# Reading substitutions in a nanobody against a DUF3024 protein

The starting design is a 120-residue nanobody that sits against strands and an acidic loop of its target, a DUF3024 domain-containing protein from Alphaproteobacteria. All structures and binding outcomes described here are computed rather than measured.

Target sequence: MKDEEIILRIETFDAANGGGVGWYEDKGAYHLYLLETDAPIARLKPVGTRDEVRLGYWSHRRKWEDIDDMGGCVLPLDQALDHIAENSIFWTWT

Starting nanobody: EVQVVESGGGLVQPGGSLRLSCAASGFGDTFRKYDVGWYRQAPGNQHERVAIIATSGSTHYPDSVKGRFTISRDNAKNTGYLQMNSLKSEDTAVYYCAAGRPLPPGERYWGQGTQVTVSS

Residues are numbered sequentially along each chain, without an antibody numbering scheme. In the binder's CDR2 loop, Ile52 and His60 rest against target Leu35, Ser56 meets target Glu11, and Thr55 hydrogen-bonds to the backbone of target Trp23. In CDR3, Arg101 forms a salt bridge with target Asp26, Pro102 nestles against target Tyr24, Tyr33 and Asp38, and Pro104 touches target Trp58. Binder Arg49 and Arg108 both pair with target Asp38, while binder Asp35, in CDR1, hydrogen-bonds to target Tyr33.

## Trial 1: T55I/P105D

With T55I/P105D, the nanobody is predicted to bind much more tightly than the starting design. In CDR2, Ile55 trades threonine's hydrogen bond for packing against target Trp23 and Tyr24, aromatic neighbours that suit a hydrophobic side chain. In CDR3, Pro105 has no lasting partner, whereas Asp105 accepts a hydrogen bond from target Trp64. Either change could account for the gain, and both carry forward in the running best.

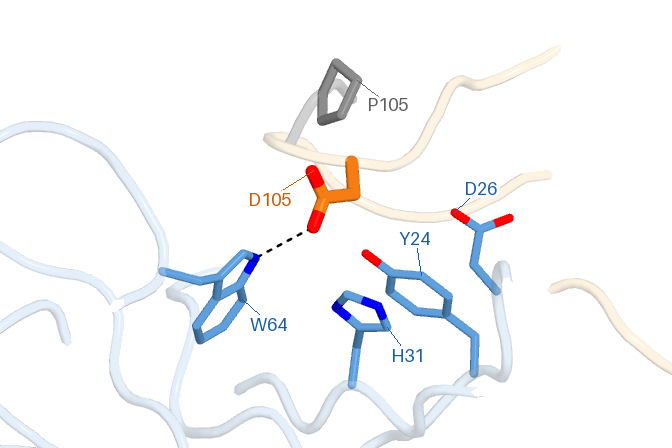
P105D is shown with target Tyr24, Asp26, His31 and Trp64, with the old side chain in gray, the new in orange and target residues in blue. Only one of the repeated predictions is pictured each time, with dashes for its possible hydrogen bonds; the text goes by what most predictions agree on, which may be fewer bonds.

## Trial 2: S58N/R101N

The S58N/R101N variant is expected to be a much weaker binder than the running best. Ser58 in CDR2 only grazes target Asp14 and Leu35, and Asn58 reaches far enough to hydrogen-bond to that aspartate. Binder Asn101 keeps arginine's contact with target Tyr24, but loses the salt bridge to Asp26 and a hydrogen bond to the Glu25 backbone. This pair alone cannot show which substitution does the damage.

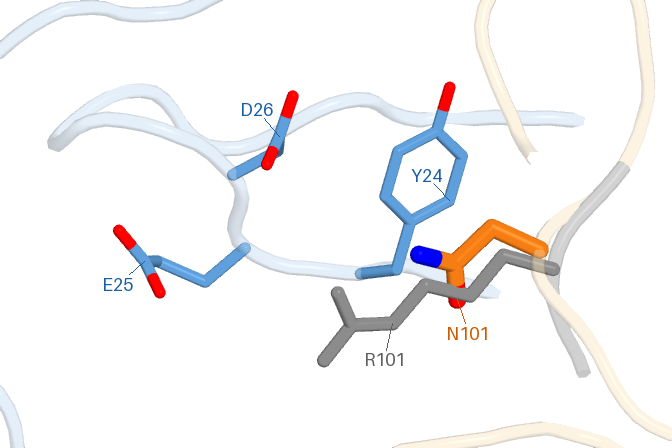
R101N is shown beside target Tyr24, Glu25 and Asp26.

## Trial 3: H60Y/P102L

Combining H60Y and P102L gives a design predicted to bind far more weakly. Both positions keep their partners: target Leu35 and Glu36 for Tyr60, and target Tyr24, Tyr33 and Asp38 for Leu102. However, binder Ile55 and Arg101 both lose their packing against target Tyr24. The larger side chains may disturb the surrounding fit, despite new hydrogen bonds from binder Arg49 and Ser58.

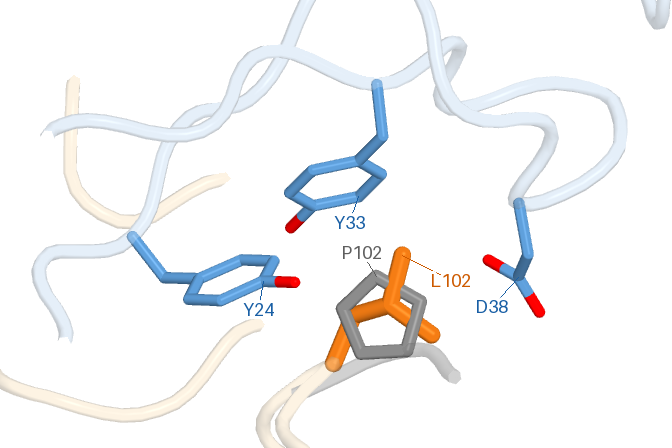
P102L appears among target Tyr24, Tyr33 and Asp38.

## Trial 4: R101K/D105P

R101K/D105P is predicted to bind more weakly than the running best. Binder Lys101 preserves the positive charge and the contacts with target Tyr24 and Glu25, but not the salt bridge to Asp26. Proline, back at position 105, now lies against target Tyr24 and Asp26, but its side chain cannot hydrogen-bond to Trp64. The added packing apparently fails to repay the lost polar contacts.

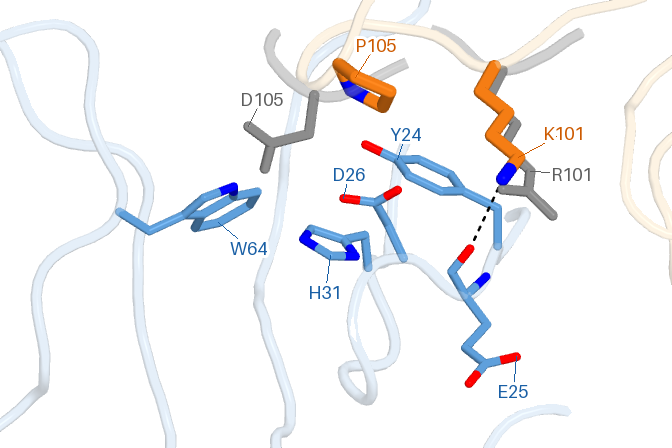
R101K and D105P are drawn with target Tyr24, Glu25, Asp26, His31 and Trp64.

## Trial 5: D35N/D105S

D35N/D105S is expected to make a far weaker binder. It neutralizes two binder aspartates that hydrogen-bond to aromatic side chains, Asp35 to target Tyr33 and Asp105 to target Trp64. Neutral groups are generally poorer acceptors than carboxylates, which may matter here. The variant cannot be placed reliably on the target, so its contacts are unknown.

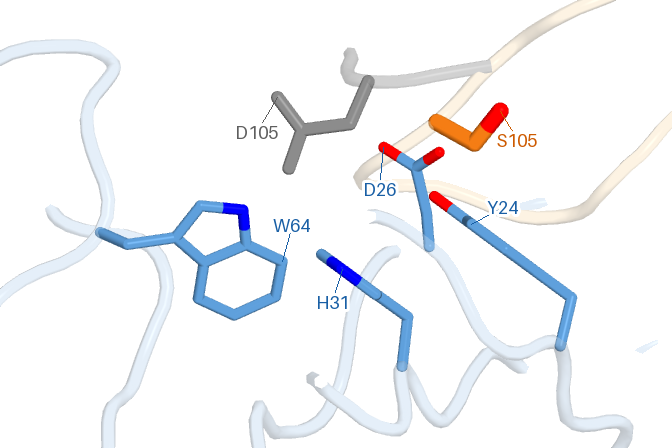
D105S is overlaid on the earlier design's pose, near target Tyr24, Asp26, His31 and Trp64.

## Trial 6: R101F/G106M

With R101F/G106M in CDR3, the nanobody is predicted to bind much more weakly. Phe101 retains packing against target Tyr24 but none of arginine's polar contacts. Met106 lies against target Tyr24 and Asp26, where glycine only brushes the tyrosine. Meanwhile, binder Asp105 loses its hydrogen bond to target Trp64 and Arg108 its salt bridge to target Asp38, suggesting that the loop accommodates these side chains at the expense of existing contacts.

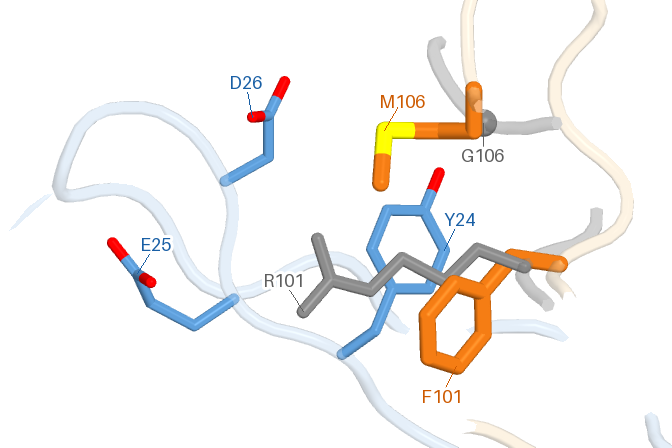
R101F and G106M appear beside target Tyr24, Glu25 and Asp26.

## Trial 7: P102F/D105S

The P102F/D105S pair yields what is expected to be a much weaker binder. No dependable model of the complex emerges, so only the old contacts offer clues. Phenylalanine may be too large for proline's place against target Tyr24 and Tyr33, and serine may be too short to reach target Trp64.

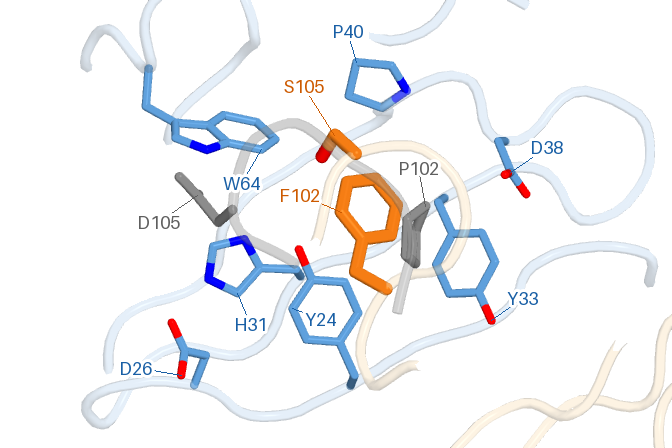
P102F and D105S are overlaid on the earlier design's pose, with target Tyr24, Asp26, His31, Tyr33, Asp38, Pro40 and Trp64.

## Trial 8: S56T/D105L

S56T/D105L is predicted to bind far more weakly than the running best. Thr56 adds a methyl group where the binder's serine meets target Glu11. Leu105 resembles aspartate in shape, but its side chain cannot accept a hydrogen bond from target Trp64. That loss is a plausible cause, though the variant's placement is too uncertain to tell.

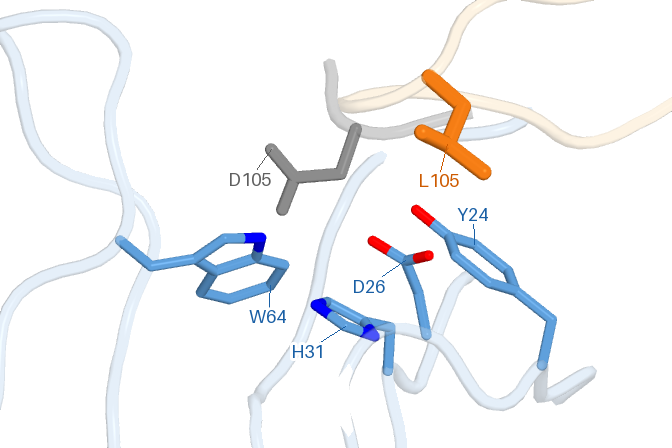
D105L is shown with target Tyr24, Asp26, His31 and Trp64.

## Trial 9: H60Y/D105R

A nanobody carrying H60Y/D105R is expected to be a much weaker binder. Tyrosine enlarges the CDR2 ring that rests against target Leu35 and Glu36, while arginine replaces the acceptor for target Trp64 with a long, positive donor. The new contacts cannot be established, and neither substitution can be blamed alone.

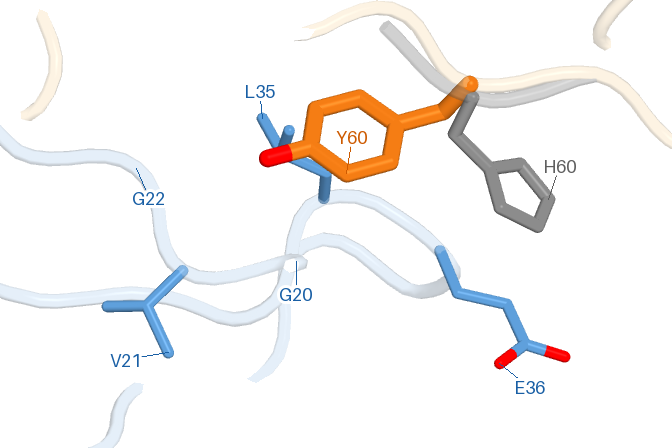
H60Y is overlaid on the earlier design's pose, beside target Gly20, Val21, Gly22, Leu35 and Glu36.

## Trial 10: I55L/R108H

After I55L/R108H, the design is predicted to bind much more weakly. Binder Leu55 keeps isoleucine's contact with target Trp23 but misses Tyr24, and His108 finds no stable partner in place of the salt bridge to target Asp38. The nanobody shifts, with its Ser58 gaining hydrogen bonds as its Arg101 loses target Tyr24, Glu25 and Asp26. Even modest-looking substitutions can rearrange a modelled interface.

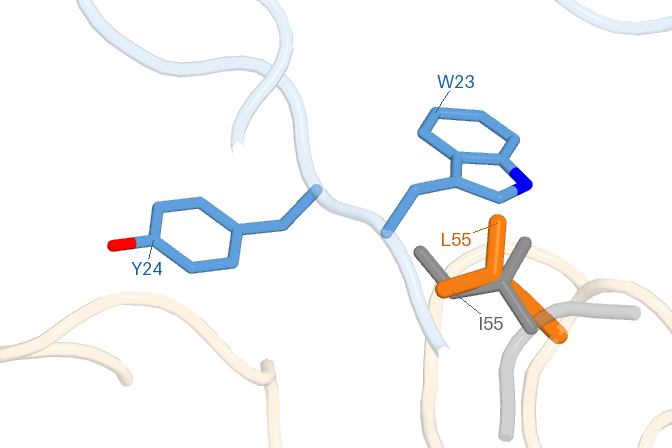
I55L is drawn against target Trp23 and Tyr24.

## Trial 11: P102L/D105E

P102L/D105E is expected to give a far weaker binder. Leucine removes the rigid ring that fits against target Tyr24, Tyr33 and Asp38, and glutamate lengthens the side chain that bonds to target Trp64. Keeping the negative charge is evidently not enough in this pairing, but there is no trustworthy structure to explain why.

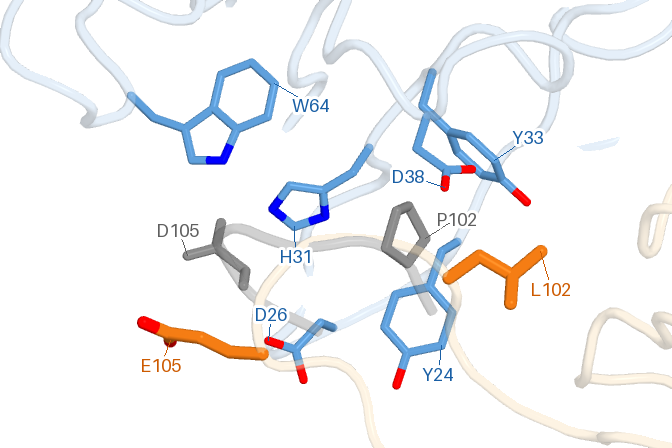
P102L and D105E are shown with target Tyr24, Asp26, His31, Tyr33, Asp38 and Trp64.

## Trial 12: I52L/I55Y

The CDR2 variant I52L/I55Y is predicted to bind much more weakly. Leu52 still meets target Leu35, but Tyr55 touches only target Trp23, giving up Tyr24. Other binder contacts also disappear: Ala54 with target Leu35, Ser56 with target Glu11, and Asp105 with target Trp64. Shape seems to matter more than bulk in this patch.

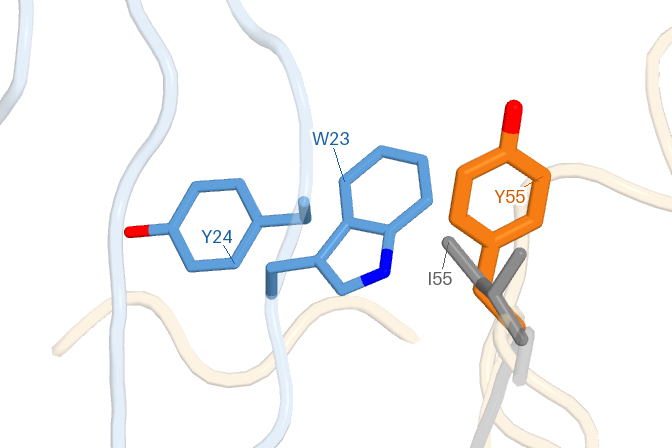
I55Y appears next to target Trp23 and Tyr24.

## Trial 13: R101N/L103P

With R101N/L103P in CDR3, the nanobody is predicted to bind more tightly. The contacts do not explain the gain. Binder Asn101 keeps target Tyr24 but loses the bonds to Glu25 and Asp26, and Pro103, like leucine, only skims target Asp38. Binder Asp105 even comes close to the like-charged target Asp26.

Proline may stiffen CDR3 in a shape suited to binding, although its effect is not isolated. The salt bridge to target Asp26 is dispensable here, which cautions against blaming trial 2 on R101N alone. Both substitutions join T55I/P105D in the running best.

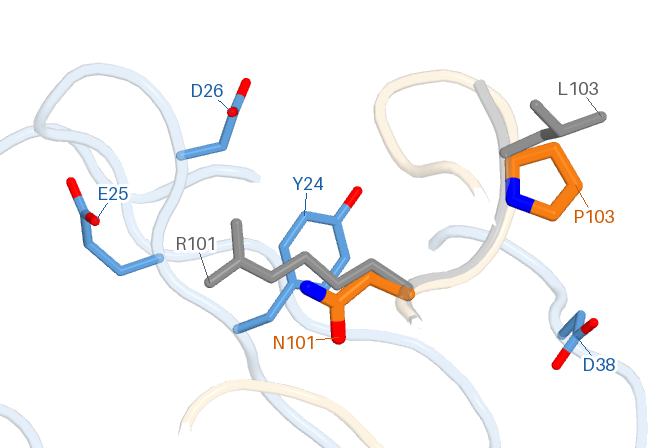
R101N and L103P are drawn with target Tyr24, Glu25, Asp26 and Asp38.

## Trial 14: I55P/N101K

Against the new running best, I55P/N101K is expected to be a weaker binder. Binder Lys101 keeps target Tyr24 and regains the hydrogen bond to the Glu25 backbone, while binder Ser58 and Asp105 also gain hydrogen bonds. However, Pro55 retains only target Trp23, Pro104 leaves target Pro40, and Asp105 leaves target His31. The lost packing may outweigh the added bonds.

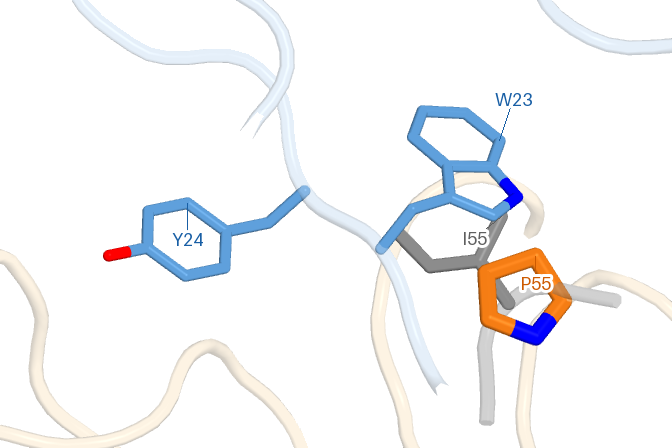
I55P is shown beside target Trp23 and Tyr24.

## Trial 15: I55F/S58E

I55F/S58E is predicted to bind more weakly. Binder Phe55 holds target Trp23 but not Tyr24. Binder Glu58 reaches further than serine, touching target Gly19 and Leu35 and hydrogen-bonding to the Gly20 backbone, yet it brings a negative charge near target Asp14. Repulsion, lost packing or both could be responsible.

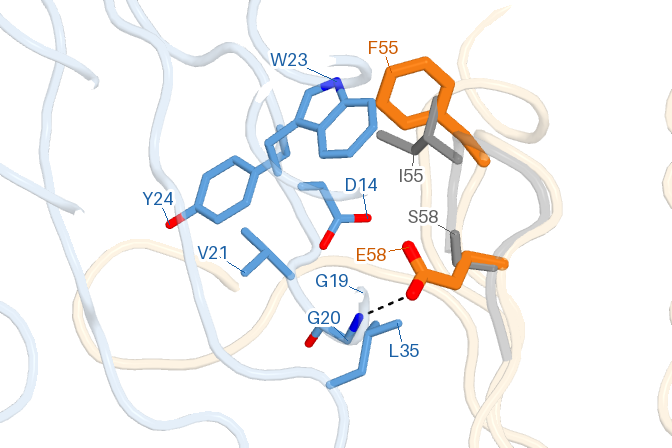
S58E and I55F appear with target Asp14, Gly19, Gly20, Val21, Trp23, Tyr24 and Leu35.

## Trial 16: P102V/R108F

The P102V/R108F design is expected to be a much weaker binder than the running best. Valine lacks the backbone constraint of binder Pro102, and phenylalanine cannot replace the salt bridge to target Asp38. Both changes affect partners of that aspartate, but the complex is too uncertain to reveal new contacts.

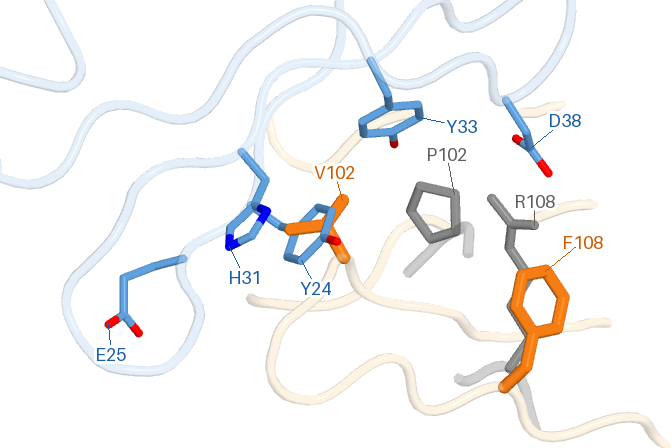
P102V and R108F are overlaid on the earlier design's pose, with target Tyr24, Glu25, His31, Tyr33 and Asp38.

## The overall best and what the target wants

The best design in the series comes from trial 13. It carries T55I/R101N/L103P/P105D and is predicted to bind much more tightly than the start, with a confidently modelled interface.

Final nanobody: EVQVVESGGGLVQPGGSLRLSCAASGFGDTFRKYDVGWYRQAPGNQHERVAIIAISGSTHYPDSVKGRFTISRDNAKNTGYLQMNSLKSEDTAVYYCAAGNPPPDGERYWGQGTQVTVSS

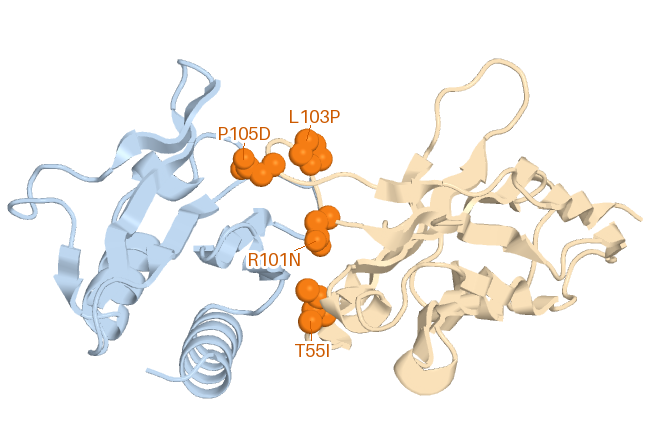
The whole final complex is shown with the target in pale blue, the binder in pale orange and side chains that differ from the start as orange spheres.

In CDR2, the predictions favor isoleucine at position 55, the only residue tried there that packs against both target Trp23 and Tyr24. Binder Ile52, Ala54 and His60 cover target Leu35, and the small Ser56 meets target Glu11. In CDR3, they favor Asn101 followed by three prolines, with Pro102 against target Tyr24, Tyr33 and Asp38, and Pro104 against target Pro40 and Trp58.

The favored polar contacts use binder aspartates as acceptors, Asp35 for target Tyr33 and Asp105 for target Trp64, while the positive framework Arg49 and CDR3 Arg108 pair with target Asp38.

The predictions argue against replacing binder Ile55, Pro102, Asp105 or Arg108, or enlarging binder Ser58 or His60. Every variant that does so is expected to be a weaker binder, although paired substitutions leave individual costs uncertain. They favor preserving this close fit over collecting extra contacts through added bulk.